User: How can a nanobody grip a surface where exposed hydrophobic strands lie among loops rich in acids and amides? The target is an SMI1/KNR4 family protein from Flavobacterium.

Target: MKYKFYKEVIEDLVTLGIMPEEKKYQIIFRFGDSGWTPQKAQEIIDGVEKNKTLAADKDPYVWGNEDITVFANKNGVLLIDKMAMRAKQDVEPLELSHQEFYAFMQDFKKFIEENH

Starting nanobody: DVQLVESGGGSVQAGGSLRLSCAASGKTGGIDAMGWFRQAPGKEREGVAAGLVIVDYTYYADSVKGRFTVSLDNAENTVYLQMNSLKPEDTALYYCAAARLYRSRGYRPDDVDYWGQGTQVTVSS

Predicted structure:
Amino acid sequence: MKYKFYKEVIEDLVTLGIMPEEKKYQIIFRFGDSGWTPQKAQEIIDGVEKNKTLAADKDPYVWGNEDITVFANKNGVLLIDKMAMRAKQDVEPLELSHQEFYAFMQDFKKFIEENH
Amino acid sequence: DVQLVESGGGSVQAGGSLRLSCAASGKTGGIDAMGWFRQAPGKEREGVAAGLVIVDYTYYADSVKGRFTVSLDNAENTVYLQMNSLKPEDTALYYCAAARLYRSRGYRPDDVDYWGQGTQVTVSS
């Protein structure tokens, strides 16, 4: 998965986000948001990791902003493009392994630490 | 340990409507997805429509988009399929399905943990 991080200032709002460099991973652009903190990123990482060890009868981990939902269970992580759904576009969710999501979110968290 | 009971099947003329229901009972905790498959005589069982339980995501087979609507009532552990503008090719045995460990890319039979007994839908021309 290839990507670059970006920081953008719009009308006093600082947006931190991810620019995908591969068409397959275009949905990760939806992580761009104002108000990112290292704590918010870590809470997502922890929720996904904790869910790997929960019993099968427990609910999946769910996190989202206006544009994307992160849905995680024992199989991995599903990224759901809520902006595409609102636009009635037929965009399939992106599946990531837990390891792919963890590595990606750790990288993003580091960027947030340096730029929030 | 999960039982799925379908209802609402029957016979209608082409252009008509039917509403299927499926109630889940038993140890329903951890079910991530519920939905509908169908199987016509001599064909493989195929996914029709499905939804995730906690999030607002639904999937439809191309052949039913715009005509069928899946909805979930989490409080009643019930999934519905509203079928409008029915065609003879919609004739099939319709199965309720539930999964604890949902995977994307459509609702495949291999991903289903619990099946209902099926309810017949017959659409005459």
């Amino acid at each position: 998965m290839k990507y670059k991080f970006y920081k953008e200032v719009i009308e006093d709002l600082v947006t931190l986000g991810i620019m995908p460099e591969e068409k397959k991973y275009q949905i990760i652009f939806r992580f761009g948001d104002s108000g990112w903190t290292p704590q918010k990123a870590q809470e997502i990482i922890d929720g996904v990791e904790k869910n790997k060890t929960l019993a099968a009868d427990k609910d999946p981990y769910v996190w989202g902003n206006e544009d994307i939902t992160v849905f995680a269970n024992k199989n991995g992580v599903l990224l759901i493009d809520k902006m595409a759904m609102r636009a009635k576009q037929d965009v399939e969710p992106l599946e990531l392994s837990h390891q792919e999501f963890y590595a990606f979110m750790q990288d993003f968290k580091k960027f947030i630490e340096e730029n929030h | 340990d999960v039982q799925l009971v379908e209802s609402g099947g029957g016979s209608v003329q082409a252009g008509g409507s039917l509403r299927l229901s499926c109630a889940a009972s038993g140890k329903t905790g951890g079910i991530d997805a519920m939905g509908w498959f169908r199987q016509a005589p001599g064909k493989e069982r195929e996914g029709v429509a499905a939804g995730l339980v906690i999030v607002d995501y639904t999937y439809y087979a191309d052949s039913v988009k715009g005509r069928f609507t899946v909805s979930l009532d989490n409080a009643e552990n019930t999934v519905y399929l509203q079928m409008n503008s029915l065609k003879p090719e919609d004739t099939a045995l319709y199965y309720c399905a539930a999964a604890r460990l949902y995977r994307s890319r459509g609702y495949r039979p291999d991903d289903v943990d619990y099946w209902g007994q099926g309810t017949q839908v017959t659409v005459s021309s």

Expert: It has to cover the nonpolar patch while satisfying the polar rim. All structures and binding effects here are computed, not measured. Numbering runs sequentially along each chain, without an antibody scheme. Each step mutates the incumbent, the best binder so far.

User: What does p.Arg100Tyr do? This CDR3 arginine grazes target Ala56 and Asp57.

Expert: The predicted effect is negative, and no reliable pose emerges. A rigid ring may fit poorly here, though such faint contacts explain little.

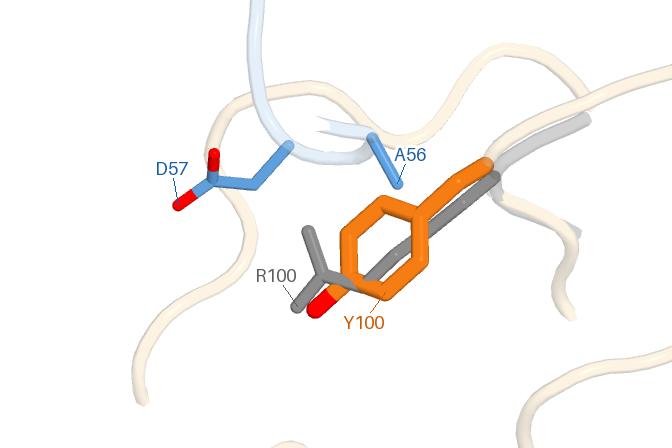
The p.Arg100Tyr site beside target Ala56 and Asp57, with the old side chain gray, the new one orange and target residues blue. Here and below, any dashes link polar atoms that lie close in one sampled model; the text counts only contacts that most of the models share.

User: And p.Tyr57Asn, in CDR2? The tyrosine rests on target Ile80, Met85 and Pro93.

Expert: Its predicted effect is negative, leaving the binder's placement uncertain. A small amide probably cannot cover that hydrophobic cluster.

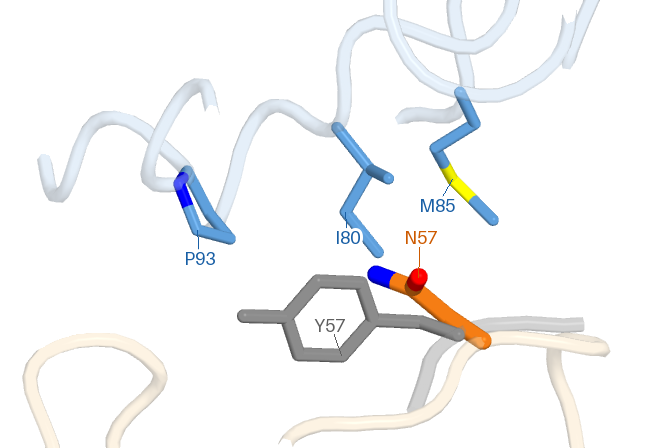
Target Ile80, Met85 and Pro93 with p.Tyr57Asn, overlaid on the earlier pose.

User: What about p.Gly29His? This CDR1 glycine brushes target Ala56 and Asp57.

Expert: The prediction is negative, with no dependable pose. The loop may need glycine's small size or flexibility.

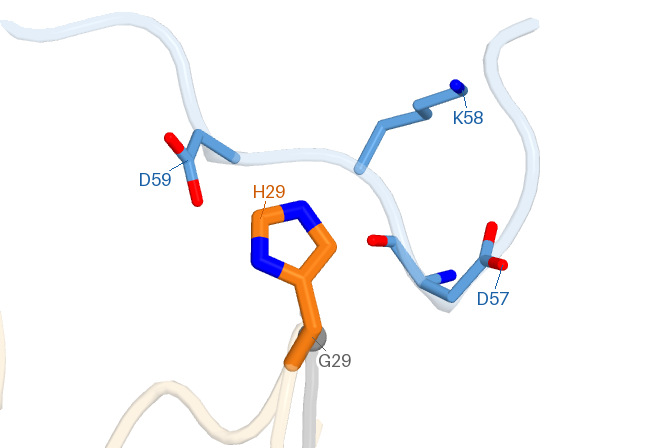
The p.Gly29His site near target Asp57, Lys58 and Asp59.

User: In CDR2, p.Leu52Gly removes a side chain lying against target Phe71. What follows?

Expert: A negative predicted effect, and an unresolved binding mode. Losing leucine likely leaves a gap beside the aromatic ring.

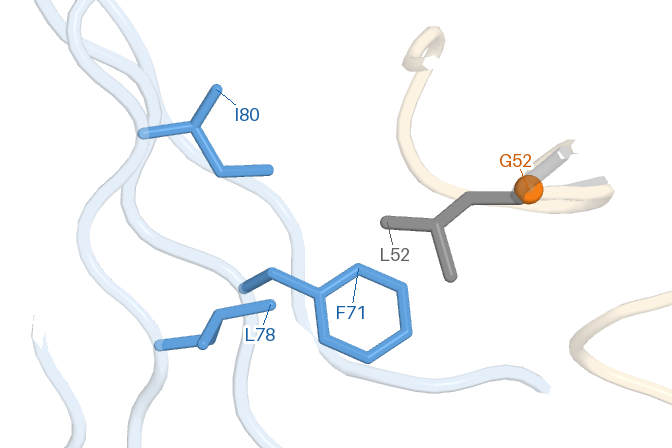
Target Phe71, Leu78 and Ile80 with p.Leu52Gly, overlaid on the earlier pose.

User: Consider p.Gly29Lys + p.Asp32Phe. Gly29 skims the target, while CDR1's Asp32 contacts target Pro60 and Phe71 and hydrogen-bonds to Asn73.

Expert: Together their predicted effect is negative, and docking is uncertain. Phenylalanine cannot make that side-chain hydrogen bond, but either mutation could be responsible.

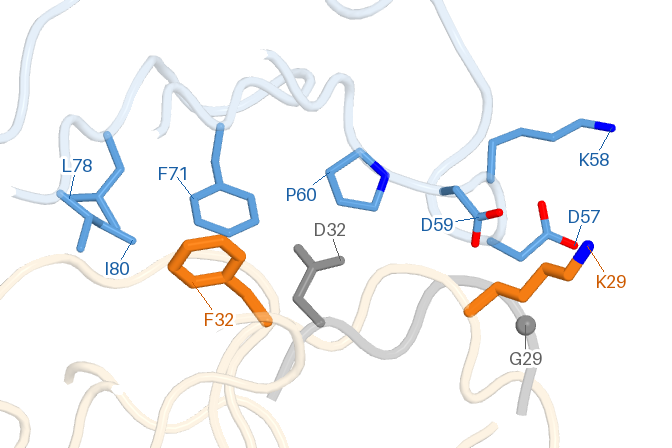
The p.Gly29Lys + p.Asp32Phe sites near target Asp57, Pro60 and Phe71.

User: And p.Asp32Phe + p.Ile54Thr? Alongside those Asp32 contacts, CDR2's Ile54 leans on target Pro60 and Val62.

Expert: This pair is predicted to be negative, without a trustworthy pose. It may sacrifice both a hydrogen bond and nonpolar coverage, in unknown proportions.

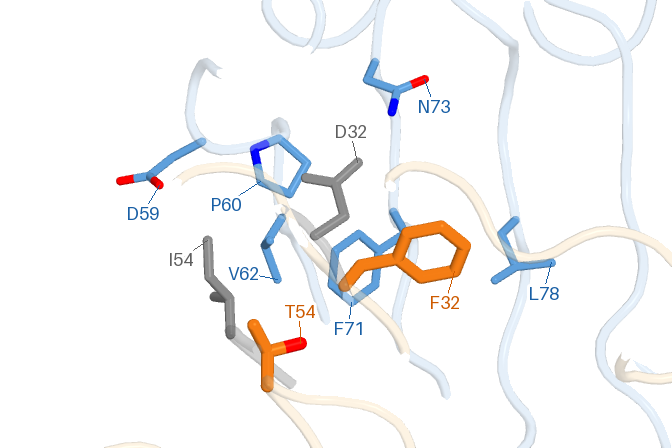
The p.Asp32Phe + p.Ile54Thr sites near target Pro60, Val62, Phe71 and Asn73.

User: How does p.Asp32Gln + p.Arg100Met fare? It alters the partner of target Asn73 and the arginine near target Asp57.

Expert: The predicted effect is negative, and no clear pose forms. Glutamine can hydrogen-bond but may reach too far; methionine's share is unknown.

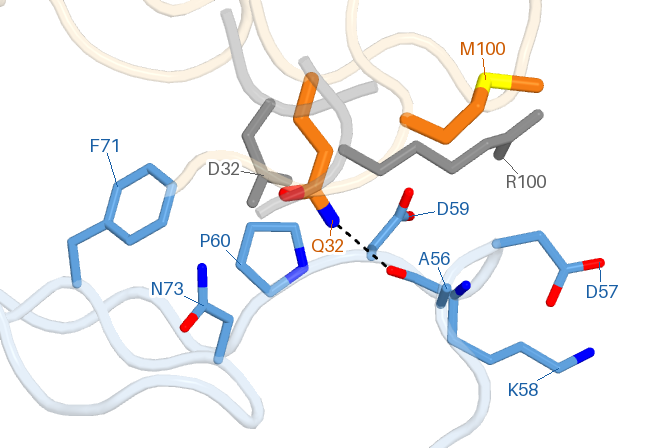
The p.Asp32Gln + p.Arg100Met sites near target Asp57, Phe71 and Asn73.

User: What about p.Leu101Val in CDR3? Leucine makes a backbone hydrogen bond with target Asn75.

Expert: The predicted effect is positive, making this the incumbent. Val101 packs against Asn75 instead, while binder Ser104 loses its packing and one hydrogen bond with target Glu95. The shorter, branched side chain may seat the loop better.

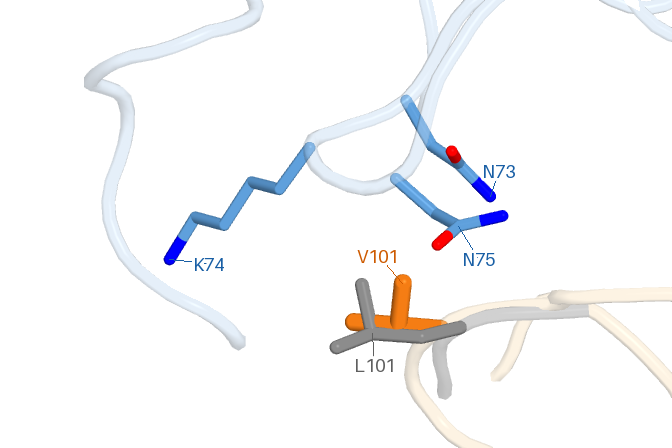
The p.Leu101Val site beside target Asn73, Lys74 and Asn75.

User: And p.Arg100Thr + p.Tyr107Trp? Arg100 just reaches target Ala56 and Asp57; Tyr107, also in CDR3, has no lasting target contact.

Expert: The prediction is positive, and both join the incumbent. Neither new residue steadily touches the target. Binder Val53 gains packing on target Pro60 and Phe71, and binder Asp32 on Asn73, while CDR3 loses contacts with target Asn73, Asn75 and Glu92. The loops may rearrange, but neither mutation can be credited alone.

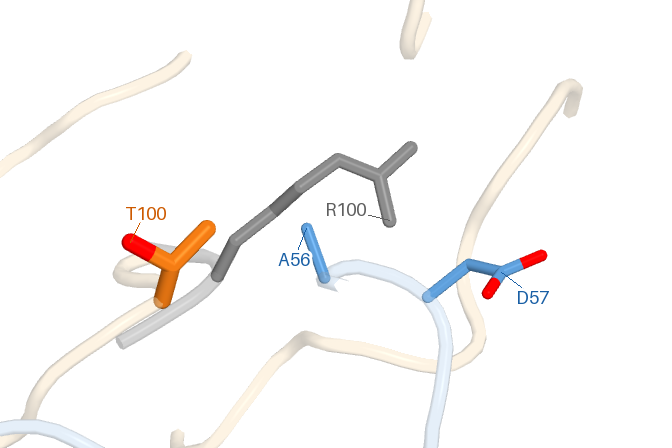
The p.Arg100Thr site near target Ala56 and Asp57.

User: What of p.Asp32Glu + p.Val101His? Asp32 now touches target Phe71 and bonds to Asn73; Val101 rests on target Asn75.

Expert: The predicted effect is strongly negative. Glu32 keeps the hydrogen bond, His101 shifts to target Ala56 and Lys74, and binder Val53 leaves Pro60 and Phe71. Either larger side chain could be displacing the loops.

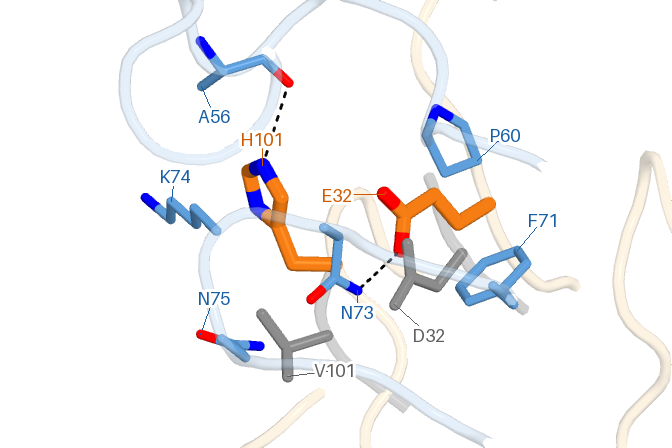
The p.Asp32Glu + p.Val101His sites near target Ala56, Phe71, Asn73 and Lys74.

User: How about p.Gly29Asp? The glycine now skims target Asp57, Lys58 and Asp59.

Expert: A large negative effect is predicted. Asp29 hardly reaches the two target aspartates, and binder Asp32 and Val53 lose packing. Repulsion is possible, but would not explain the histidine result.

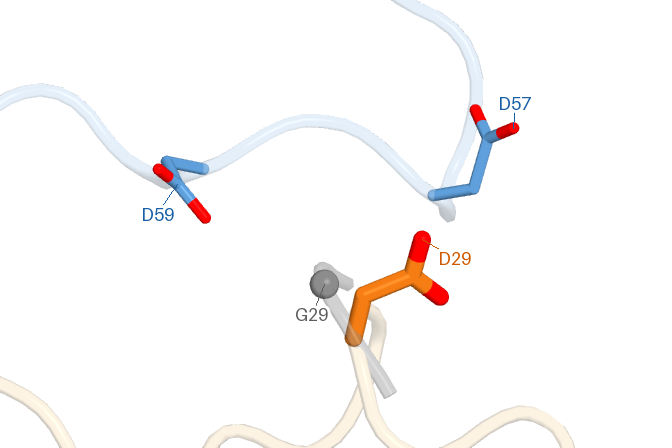
The p.Gly29Asp site beside target Asp57 and Asp59.

User: And p.Gly29Met, beside that same target loop?

Expert: Its predicted effect is also strongly negative. Methionine makes similarly faint contact, and the same packing disappears. Since it is neutral, size or backbone freedom seems more important here than charge.

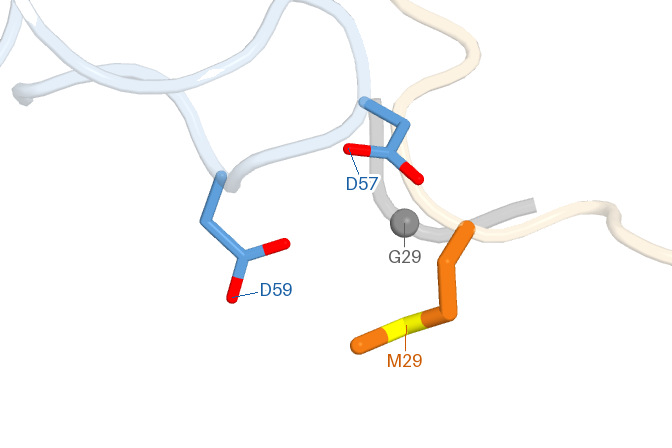
The p.Gly29Met site beside target Asp57 and Asp59.

User: What does p.Ile54Tyr do? Isoleucine sits on target Pro60 and Val62.

Expert: The predicted effect is positive, so the incumbent takes it. Tyr54 packs on target Asp59, Pro60 and Phe71 and hydrogen-bonds to Asp59. Binder Val55 gains target Thr69 and Ile80, and binder Tyr102 regains its backbone bond to Asn73, though Val53 and Asp32 lose packing. A ring with a polar tip plausibly suits this boundary between hydrophobic patch and acidic rim.

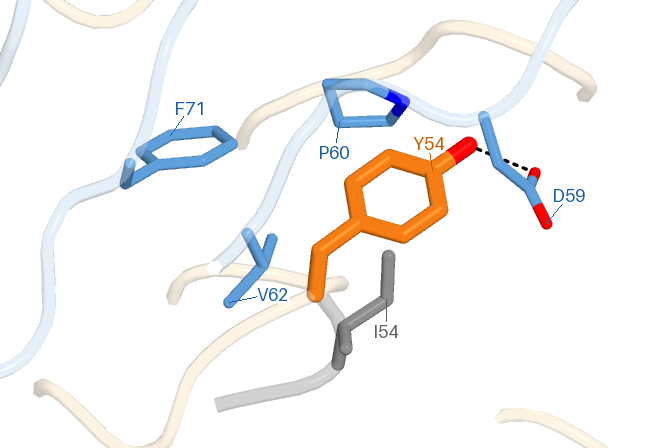
The p.Ile54Tyr site among target Asp59, Pro60, Val62 and Phe71.

User: And p.Asp56Pro? This CDR2 aspartate only brushes target Met85.

Expert: The prediction is sharply negative. Proline makes no stable target contact. So small a loss explains little; proline may distort the turn between binder Val55 and Tyr57.

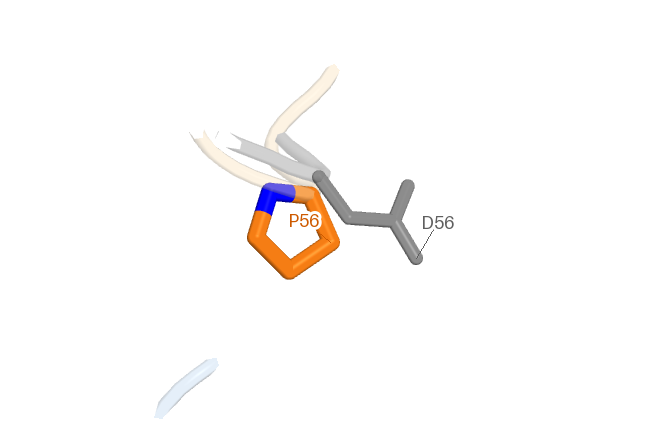
The p.Asp56Pro site, with the old binder overlaid on the new pose and no target residue close enough to draw.

User: What about p.Ser104Trp in CDR3? Serine packs on target Pro93, hydrogen-bonds to its backbone, and makes a backbone bond with Glu95.

Expert: The predicted effect is strongly negative. Tryptophan spreads over target Phe71, Asn73, Asn75 through Leu78, and Glu95, to which it hydrogen-bonds. However, the Pro93 contacts vanish, and binder Leu52 and Tyr54 lose Phe71. Its bulk apparently crowds out established packing.

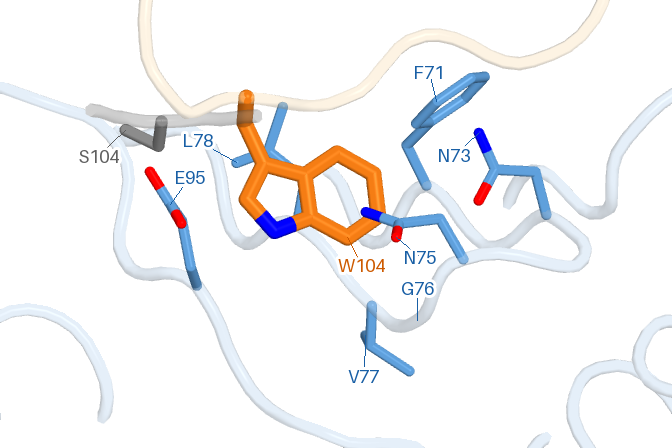
The p.Ser104Trp site among target Phe71, Asn73, Leu78 and Glu95.

User: And p.Tyr102Met? This CDR3 tyrosine has a backbone hydrogen bond with target Asn73.

Expert: The predicted effect is large and negative. That bond goes, and methionine only grazes target Leu78. Binder Tyr57 gains target Met85, but binder Leu52 and Val55 lose Phe71, and Ser104 loses its bond to Pro93. The ring may brace the surrounding loops.

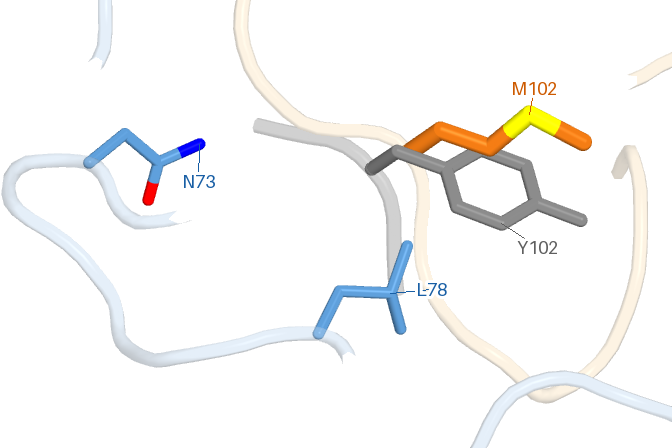
The p.Tyr102Met site near target Asn73 and Leu78.

User: What happens with p.Ser104Glu, at the serine bonded to target Pro93 and Glu95?

Expert: A strongly negative effect is predicted, with no credible pose. Like tryptophan, glutamate may be too large, and nearby target acids could add repulsion.

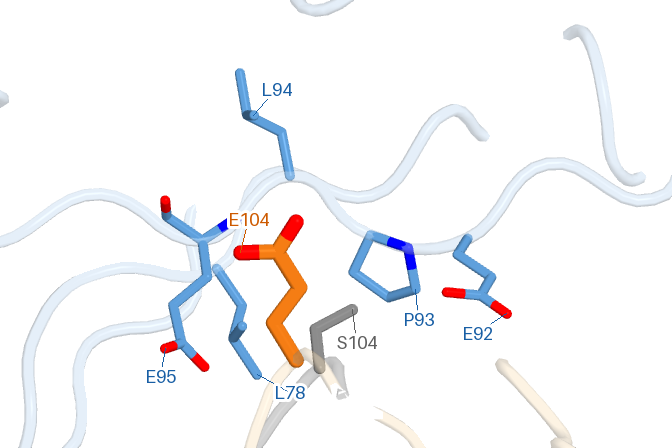
Target Glu92, Pro93 and Glu95 with p.Ser104Glu, overlaid on the earlier pose.

User: Which design comes out best?

Expert: The one carrying p.Ile54Tyr + p.Arg100Thr + p.Leu101Val + p.Tyr107Trp. It is predicted to bind far better than the start, with a confidently modelled interface.

Final nanobody: DVQLVESGGGSVQAGGSLRLSCAASGKTGGIDAMGWFRQAPGKEREGVAAGLVYVDYTYYADSVKGRFTVSLDNAENTVYLQMNSLKPEDTALYYCAAATVYRSRGWRPDDVDYWGQGTQVTVSS

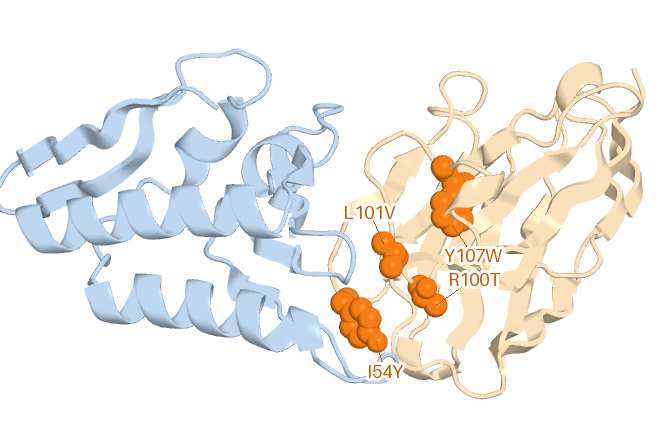
The whole final complex, with the target pale blue, the binder pale orange and mutated side chains as orange spheres.

User: What does this target want from a binder?

Expert: The predictions favor hydrophobic CDR2 side chains: Leu52 on target Phe71, Val55 across Val62, Thr69, Phe71 and Ile80, and Tyr57 on Ile80 and Pro93. At binder position 54, they favor an aromatic ring that also hydrogen-bonds to target Asp59.

Around the rim, binder Asp32 and the Tyr102 backbone bond to target Asn73, and small Ser104 fits against target Pro93 and Glu95. Binder Arg103 and Lys65 form salt bridges with target Glu95 and Asp90, respectively, though neither is varied. Compact Val101 is favored, as are Thr100 and Trp107 as a pair.

The predictions argue against replacing binder Gly29, trimming Leu52 or Tyr57, putting proline at 56, removing the ring at 102 or enlarging Ser104. Extra contacts can be a poor trade when they displace the packing around target Phe71.